# Substitutions in a minibinder against the addiction module toxin RelE

The target was the addiction module toxin RelE from the Patescibacteria group.

Target sequence: MSQDLVRNVNKTSQFIKSCECVGKETIEFIENWAQTVLRQQVSRNKCYFVSPNCKFEIWVAGLPNIEANKGKSGGFRLVYFYVFHNDSQDLFLDFIEHRNQIGFGKERPKEKEKFEKYIRELKKELMTSLDM

Starting binder sequence: MFERLGISDEEWEILKERYDENPAKYIDRAEDLLEDLEEDEDVEEIEEYFGNVFLGFPSAVKSGSLTDHVLDAYIIAILAYQEFKEELKNQ

The two are predicted to dock like this:
Amino acid sequence: MSQDLVRNVNKTSQFIKSCECVGKETIEFIENWAQTVLRQQVSRNKCYFVSPNCKFEIWVAGLPNIEANKGKSGGFRLVYFYVFHNDSQDLFLDFIEHRNQIGFGKERPKEKEKFEKYIRELKKELMTSLDM
Amino acid sequence: MFERLGISDEEWEILKERYDENPAKYIDRAEDLLEDLEEDEDVEEIEEYFGNVFLGFPSAVKSGSLTDHVLDAYIIAILAYQEFKEELKNQ
């Protein structure tokens, strides 16, 4: 399988907006990591959803907070997705959030519900966009 | 399963030289990082976190993005990962 199956690493407007709470060095780390790890599909992150027709996949990664040298942060969660074409795929960075700001923690059922709502809305948008 | 970090000898020397200037700084921060991870993540999630950090370091070298924060974060992650793996051996 060629390393060039992923045509582009794209940033959605939602990702750009979500980066307002993320340090510049962390954003640079994430973008470089995406170009080499996600584009080449060598990551061991968890696939959160595979669409019924295998047209898209939604993934979640845990990532460091580079600026938090004294770090009590626990890092970030990144939501990204692939859109598959006949001979290629596009990768989209869609959302990043500090682990504890909206419920990416063990004991936060309301915050977990907000994350699950975000994922359902993303699924709906992708199914509509891909005429599913 | 890999036991190596994928860092060249030259890259490792840079990190080690920086570490040797103030080892206590990095040891304390590595303990804090691991405690934070263990509060929020299970073992599999912690492995994924470290995998992402260590796969990302060669990208930072290629792009020339080796700032003080990146160097410090990498040293801290190496030490935290070593402690994490040691804890797993003793379970």
């Amino acid at each position: 399988m060629s390393q060039d199956l992923v045509r582009n690493v794209n940033k959605t407007s939602q990702f750009i907006k979500s980066c307002e709470c993320v340090g510049k060095e962390t954003i640079e780390f994430i973008e470089n990591w995406a170009q080499t790890v996600l584009r080449q599909q060598v990551s061991r992150n968890k696939c959160y959803f595979v669409s019924p027709n295998c047209k898209f996949e939604i993934w979640v990664a845990g990532l460091p907070n580079i600026e938090a040298n004294k770090g009590k942060s626990g890092g970030f969660r990144l939501v990204y997705f692939y859109v598959f074409h006949n001979d290629s795929q596009d990768l989209f960075l869609d959302f990043i959030e500090h682990r504890n700001q909206i419920g990416f923690g063990k004991e936060r059922p309301k915050e977990k519900e907000k994350f699950e709502k975000y994922i359902r809305e993303l699924k709906k948008e992708l199914m509509t966009s891909l005429d599913m | 399963m890999f036991e190596r970090l994928g860092i060249s000898d030259e890259e490792w020397e840079i990190l080690k030289e920086r570490y040797d200037e103030n080892p206590a700084k990095y040891i304390d921060r590595a303990e804090d990082l691991l405690e934070d991870l263990e509060e929020d993540e299970d073992v599999e999630e912690i492995e994924e976190y470290f995998g992402n950090v260590f796969l990302g370091f060669p990208s930072a070298v290629k792009s020339g993005s080796l700032t003080d924060h990146v160097l410090d974060a990498y040293i801290i992650a190496i030490l935290a990962y070593q402690e994490f793996k040691e804890e797993l051996k003793n379970q």

All structures and binding outcomes described here were computed by a model, and none was measured.

## Round 1: D72→Y

With D72→Y, predicted affinity fell far below that of the parent, the starting design. D72, in binder helix 4, had no consistent contact with the target, yet the tyrosine variant could not be placed reliably. The ring may have been too bulky for the site, though the contacts did not establish a cause. The substitution was dropped.

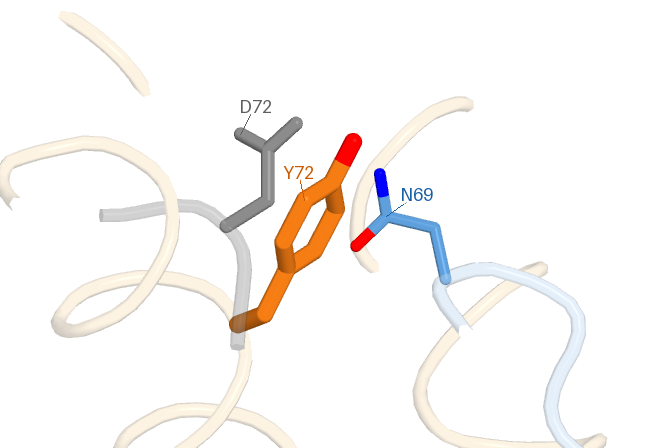
D72→Y laid onto the parent's pose near target N69, with the old side chain gray, the new one orange and target residues blue. Throughout, dashed lines are the polar contacts of just the one model drawn; the text follows the consensus of the predictions, so the two can differ.

## Round 2: E41→F

Benchmarked against the parent, the E41→F variant ranked far lower for predicted binding. E41, in the loop after binder helix 2, had formed salt bridges with target R77 and R99. With phenylalanine, the model found no convincing binding arrangement. Replacing an acid with a rigid, uncharged ring probably suited these arginines poorly, and the parent was retained.

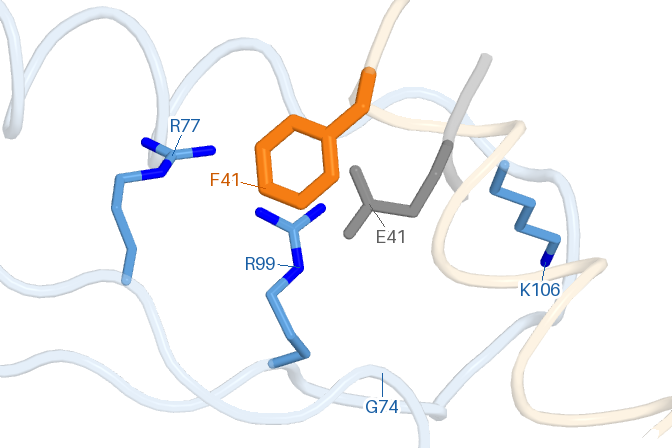
E41→F with target G74, R77, R99 and K106.

## Round 3: H69→N

Introducing H69→N raised the binder's predicted affinity. In helix 4, the histidine had hydrogen-bonded to target E25 and rested against E25, I66 and E67. Asparagine kept all of this except the E67 contact. Elsewhere, binder R29 gained a hydrogen bond to the backbone of target A68 and binder L55 reached target Q41, while binder N52 lost its bond to target W33.

The smaller amide may have fitted more easily while still donating a hydrogen bond to the glutamate. This variant became the parent.

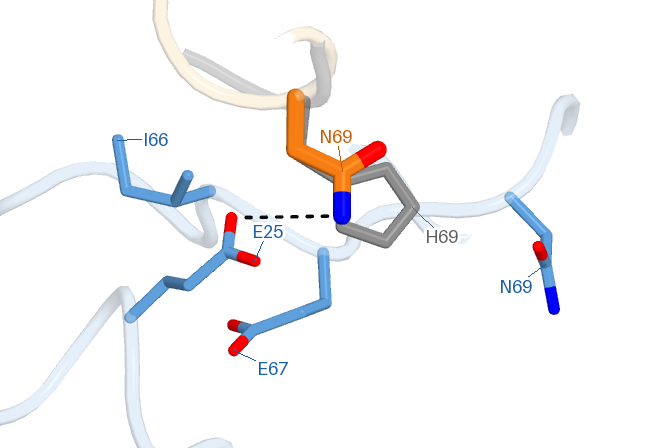
H69→N with target E25, I66, E67 and N69.

## Round 4: D40→S + E41→Y

For the D40→S + E41→Y variant, the modelled interface bound worse. D40, at the end of binder helix 2, had formed salt bridges with target R99 and R108, and binder E41 with R77 and R99. Serine made no lasting contact, and tyrosine only grazed R99.

Removing both acids from this basic patch was a plausible cause, although their separate effects could not be resolved. Neither substitution was kept.

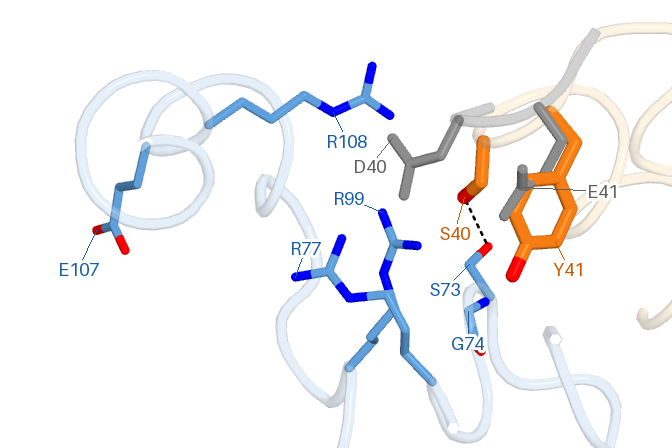
D40→S + E41→Y with target S73, G74, R77, R99, E107 and R108.

## Round 5: Y49→S

Y49→S rendered the binder less potent at binding in the prediction. The tyrosine, in helix 3, had lain against target L63 and P64, whereas serine only brushed G62, L63 and P64. The binder shifted, gaining some contacts but losing the salt bridges from its E41 and E45 to target R77 and K46, respectively.

The ring probably seated the helix by covering a nonpolar surface that serine was too small to fill. Y49 stayed.

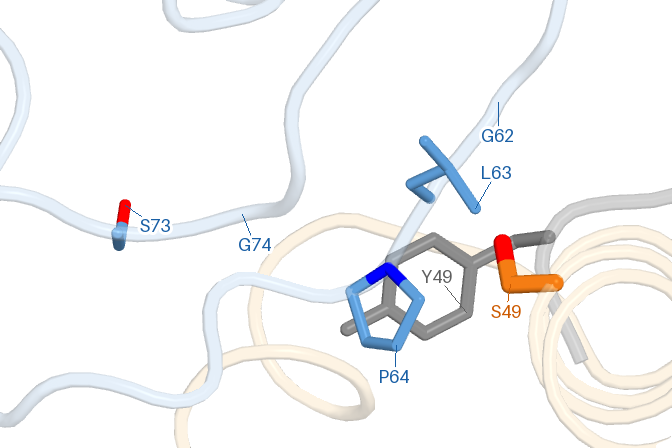
Y49→S with target G62, L63, P64, S73 and G74.

## Round 6: S63→Q

S63→Q probably left the binder holding the target about as tightly as before. The serine, in helix 3, had hydrogen-bonded to target N32, while glutamine simply leaned against it. Binder S65 also lost its bond to target E28, but binder E48, Y49 and F57 gained packing contacts. These changes may have offset one another, and the parent was unchanged.

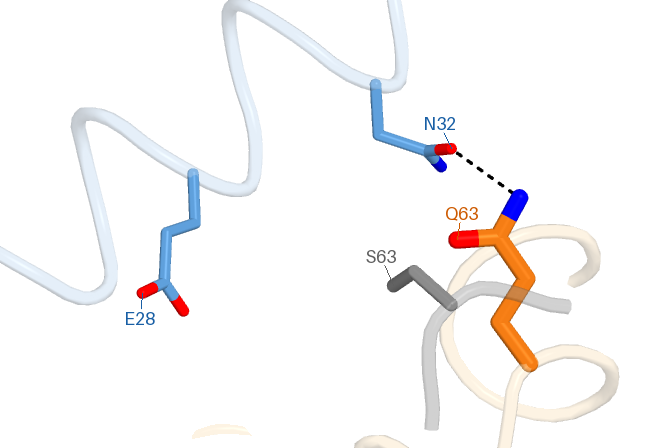
S63→Q with target E28 and N32.

## Round 7: V70→E + Y74→A

In the case of V70→E + Y74→A, expected affinity decreased sharply. Both positions lay in binder helix 4, where V70 had lightly touched target I66 and Y74 had packed against target F29. The variant had no dependable docked structure.

A charge beside isoleucine and the loss of a ring beside phenylalanine could each have disrupted nonpolar packing, so neither could be singled out. Both were discarded.

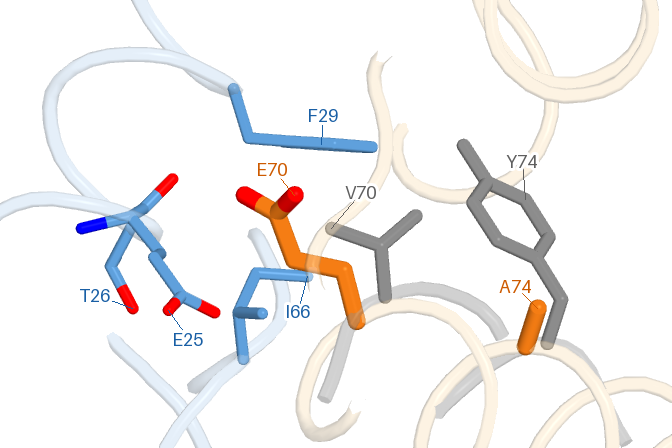
V70→E + Y74→A laid onto the parent's pose, with target E25, T26, F29 and I66.

## Round 8: E47→L

Set against the parent, the E47→L variant ranked about equally for predicted binding. E47, in binder helix 3, had only skimmed target R44, and leucine made no persistent contact. Binder L55 lost touch with target Q41. The glutamate appeared to contribute little despite the nearby positive charge, but leucine offered no advantage and was not adopted.

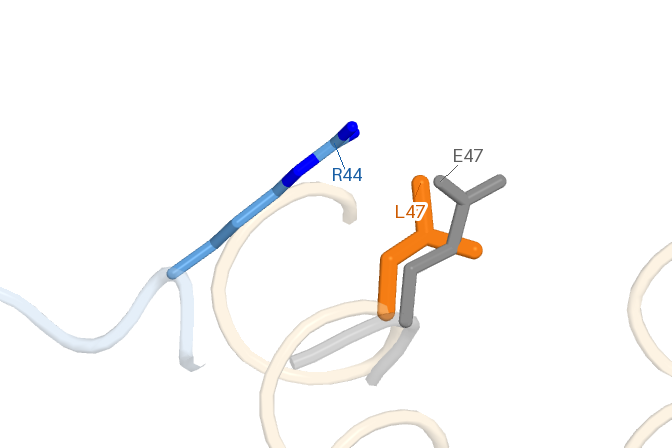
E47→L with target R44.

## Round 9: E41→D + N52→M

Introducing E41→D + N52→M lowered predicted affinity. Aspartate preserved the salt bridges from binder position 41 to target R77 and R99. N52, in binder helix 3, had hydrogen-bonded to target N45 and the backbone of G62 while resting against W33 and L63. Methionine contacted W33, V42 and A61 but could not replace those bonds.

The lost polar contacts made position 52 the likelier cause, although it was never changed alone. The pair was dropped.

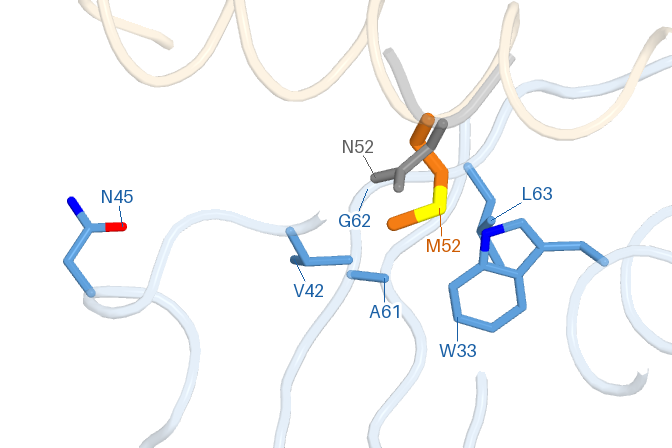
N52→M with target W33, V42, N45, A61, G62 and L63.

## Round 10: D28→K

For the D28→K variant, the interface was predicted to bind about the same. D28, in binder helix 2, had made only glancing contact with target K70, and lysine formed no stable contact. Tolerance of a charge reversal suggested that this position mattered little to binding. The parent was retained.

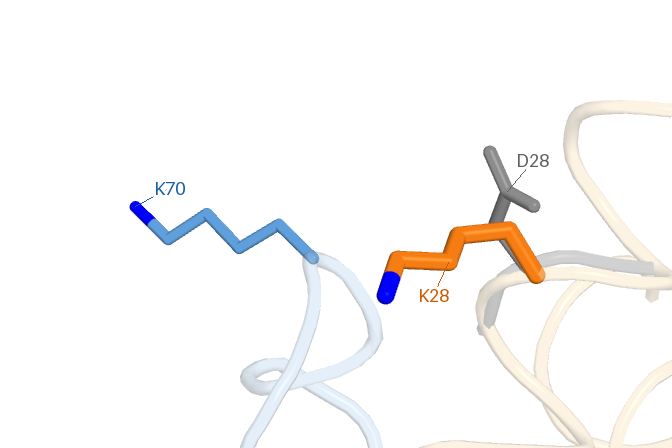
D28→K with target K70.

## Round 11: E41→M + E47→A

E41→M + E47→A made the binder more potent at binding, according to the model. Methionine gave up the salt bridges to target R77 and R99 and touched both only lightly, while alanine lost the faint contact with target R44. Binder E48 and Y49 gained packing with target R44 and G62, and binder N52 recovered its bond to target W33, although binder R29, L55 and S59 lost contacts.

The local contacts did not explain the gain, and neither substitution was tested alone. An acid at position 41 was evidently dispensable here, so round 2 may have reflected ring shape more than lost charge. Both substitutions entered the parent.

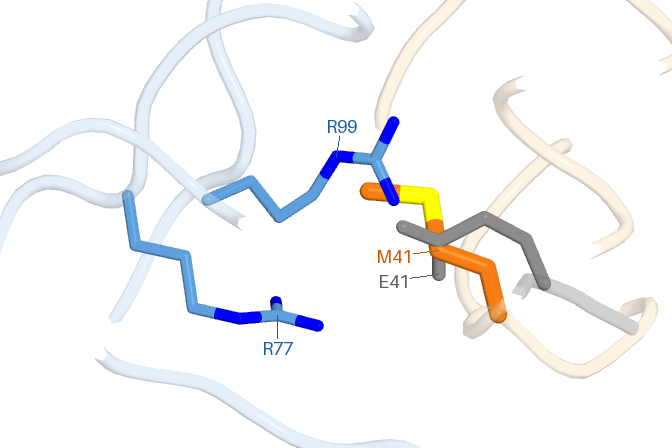
E41→M with target R77 and R99.

## Round 12: S65→F

S65→F probably left the binder attached to the target less tightly. The serine, in the loop between helices 3 and 4, had hydrogen-bonded to target E28, which phenylalanine scarcely contacted. The recently regained bond from binder N52 to target W33 also disappeared. A small hydroxyl group seemed a better partner for the carboxylate than a nonpolar ring, and S65 stayed.

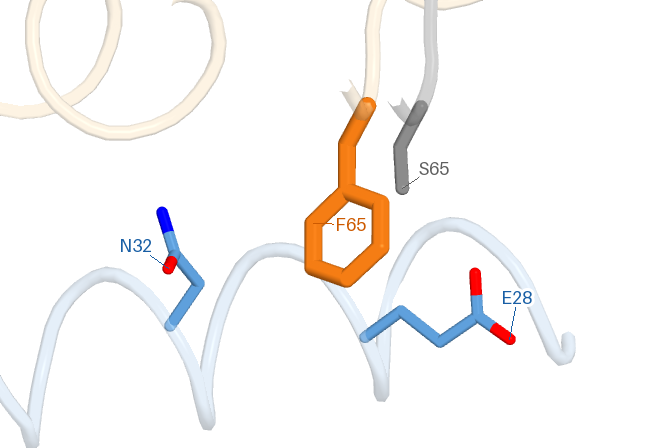
S65→F with target E28 and N32.

## Round 13: A73→V

With A73→V, affinity was predicted to increase. The alanine, in binder helix 4, had only just reached target I66, whereas valine nestled against both P64 and I66. Binder D40 also gained a salt bridge to target R77, while binder D32 lost contact with target G71.

The extra methyl groups likely filled space against the nonpolar part of this target loop. V73 was carried forward.

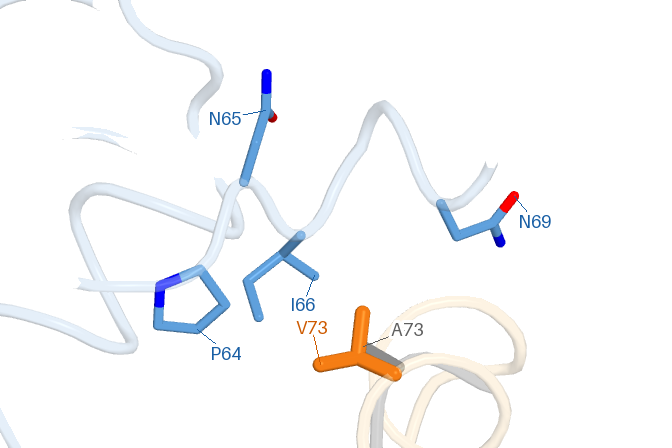
A73→V with target P64, N65, I66 and N69.

## Round 14: R4→Y

Compared with the parent, the R4→Y variant ranked lower for predicted binding. Neither residue, in a loop near the binder's N-terminus, made regular contact with the target. The salt bridge between binder D40 and target R77 was lost, but the contacts did not reveal how this remote substitution acted. It was not kept.

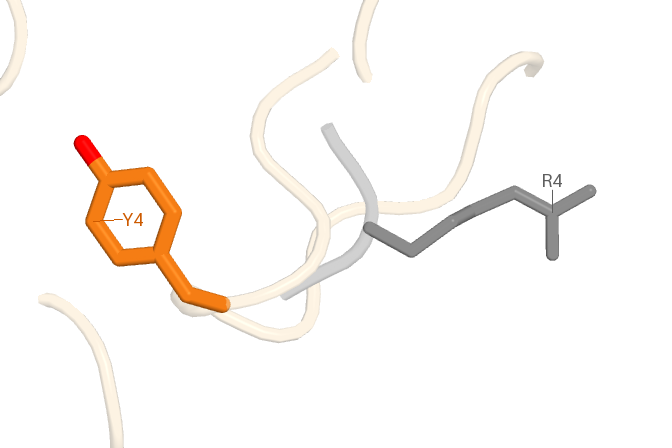
R4→Y, with the parent laid onto the variant's pose and no target residue close enough to draw.

## Round 15: D40→E

Introducing D40→E greatly lowered predicted affinity. In this parent, binder D40 formed salt bridges with target R77, R99 and R108, along with a backbone hydrogen bond to R77. Glutamate made only marginal contacts with target G74, R99, N100 and G105, and binder D36 lost its salt bridge and hydrogen bond to R99.

Because the charge was unchanged, the extra methylene probably put the carboxylate out of register with the arginines. Together with round 4, this suggested a need for both charge and short reach. D40 stayed.

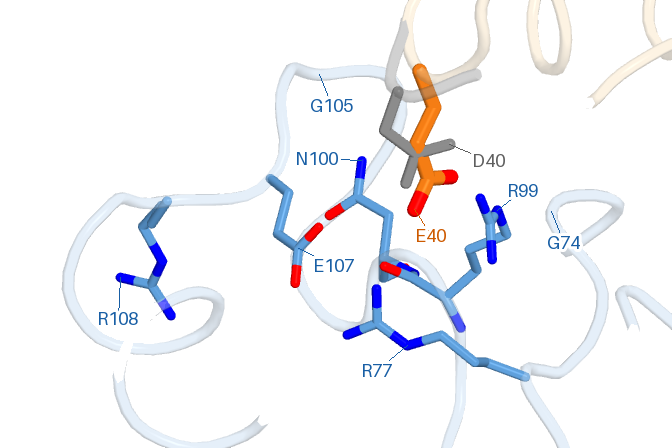
D40→E with target G74, R77, R99, N100, G105, E107 and R108.

## Round 16: D72→E

For the D72→E variant, the computed interface bound worse. Binder D72 had lain at the fringe of target N69, and glutamate reached far enough to hydrogen-bond to it. However, binder D40 lost its salt bridge to target R77, and binder Y49 lost contact with target G62.

As with tyrosine in round 1, a larger side chain here may have disturbed how the binder sat, outweighing the new bond. The parent was retained.

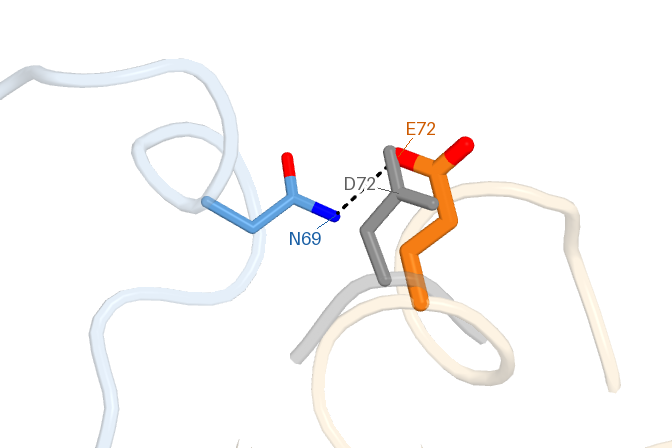
D72→E with target N69.

## Round 17: N69→L

N69→L rendered the binder far less potent at binding in the model. Binder N69 had hydrogen-bonded to target E25 and target N69 and packed against E25 and I66. The leucine variant could not be positioned with any certainty.

Leucine is close to asparagine in size but, unlike asparagine or histidine, has no side-chain hydrogen-bond donor. Polarity therefore seemed essential beside the glutamate, and the substitution was dropped.

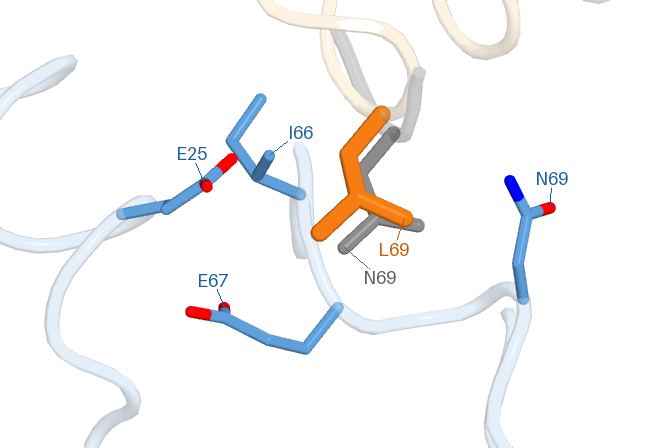
Binder N69→L with target E25, I66, E67 and N69.

## The final design and what the predictions favored

The best design came from round 13 and carried E41→M + E47→A + H69→N + A73→V. It ranked far above the starting design for predicted binding, and its interface was modelled with confidence.

Final binder sequence: MFERLGISDEEWEILKERYDENPAKYIDRAEDLLEDLEEDMDVEEIAEYFGNVFLGFPSAVKSGSLTDNVLDVYIIAILAYQEFKEELKNQ

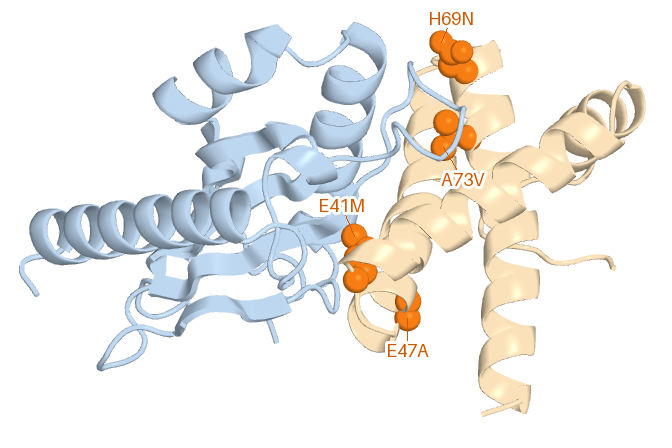
The final complex, with the target pale blue, the binder pale orange and side chains that differ from the start shown as orange spheres.

The predictions favored a short acid at binder position 40, facing target R77, R99 and R108, with binder D36 also engaging R99. At neighboring position 41, flexible methionine was accepted alongside A47, whereas both variants with an aromatic ring fared poorly.

Against target L63, P64 and I66, they favored nonpolar packing from the large ring of binder Y49 and the compact branch of V73, supported by V53. Binder V70 and Y74, near target I66 and F29, also seemed worth preserving, though the evidence covered only the pair.

Polar sites favored small hydrogen-bonding side chains: binder N69 at target E25, where binder T67 also bonded, and binder S65 at target E28. Less directly, the results supported binder N52, which bonded to target W33, S43, N45 and the G62 backbone.

Binder positions 28, 47 and 63 tolerated the single substitutions tried. The predictions argued against lengthening the side chains at 40 or 72, shrinking Y49, placing hydrophobic residues at 65 or 69, and assuming that a remote position such as 4 could be changed without cost.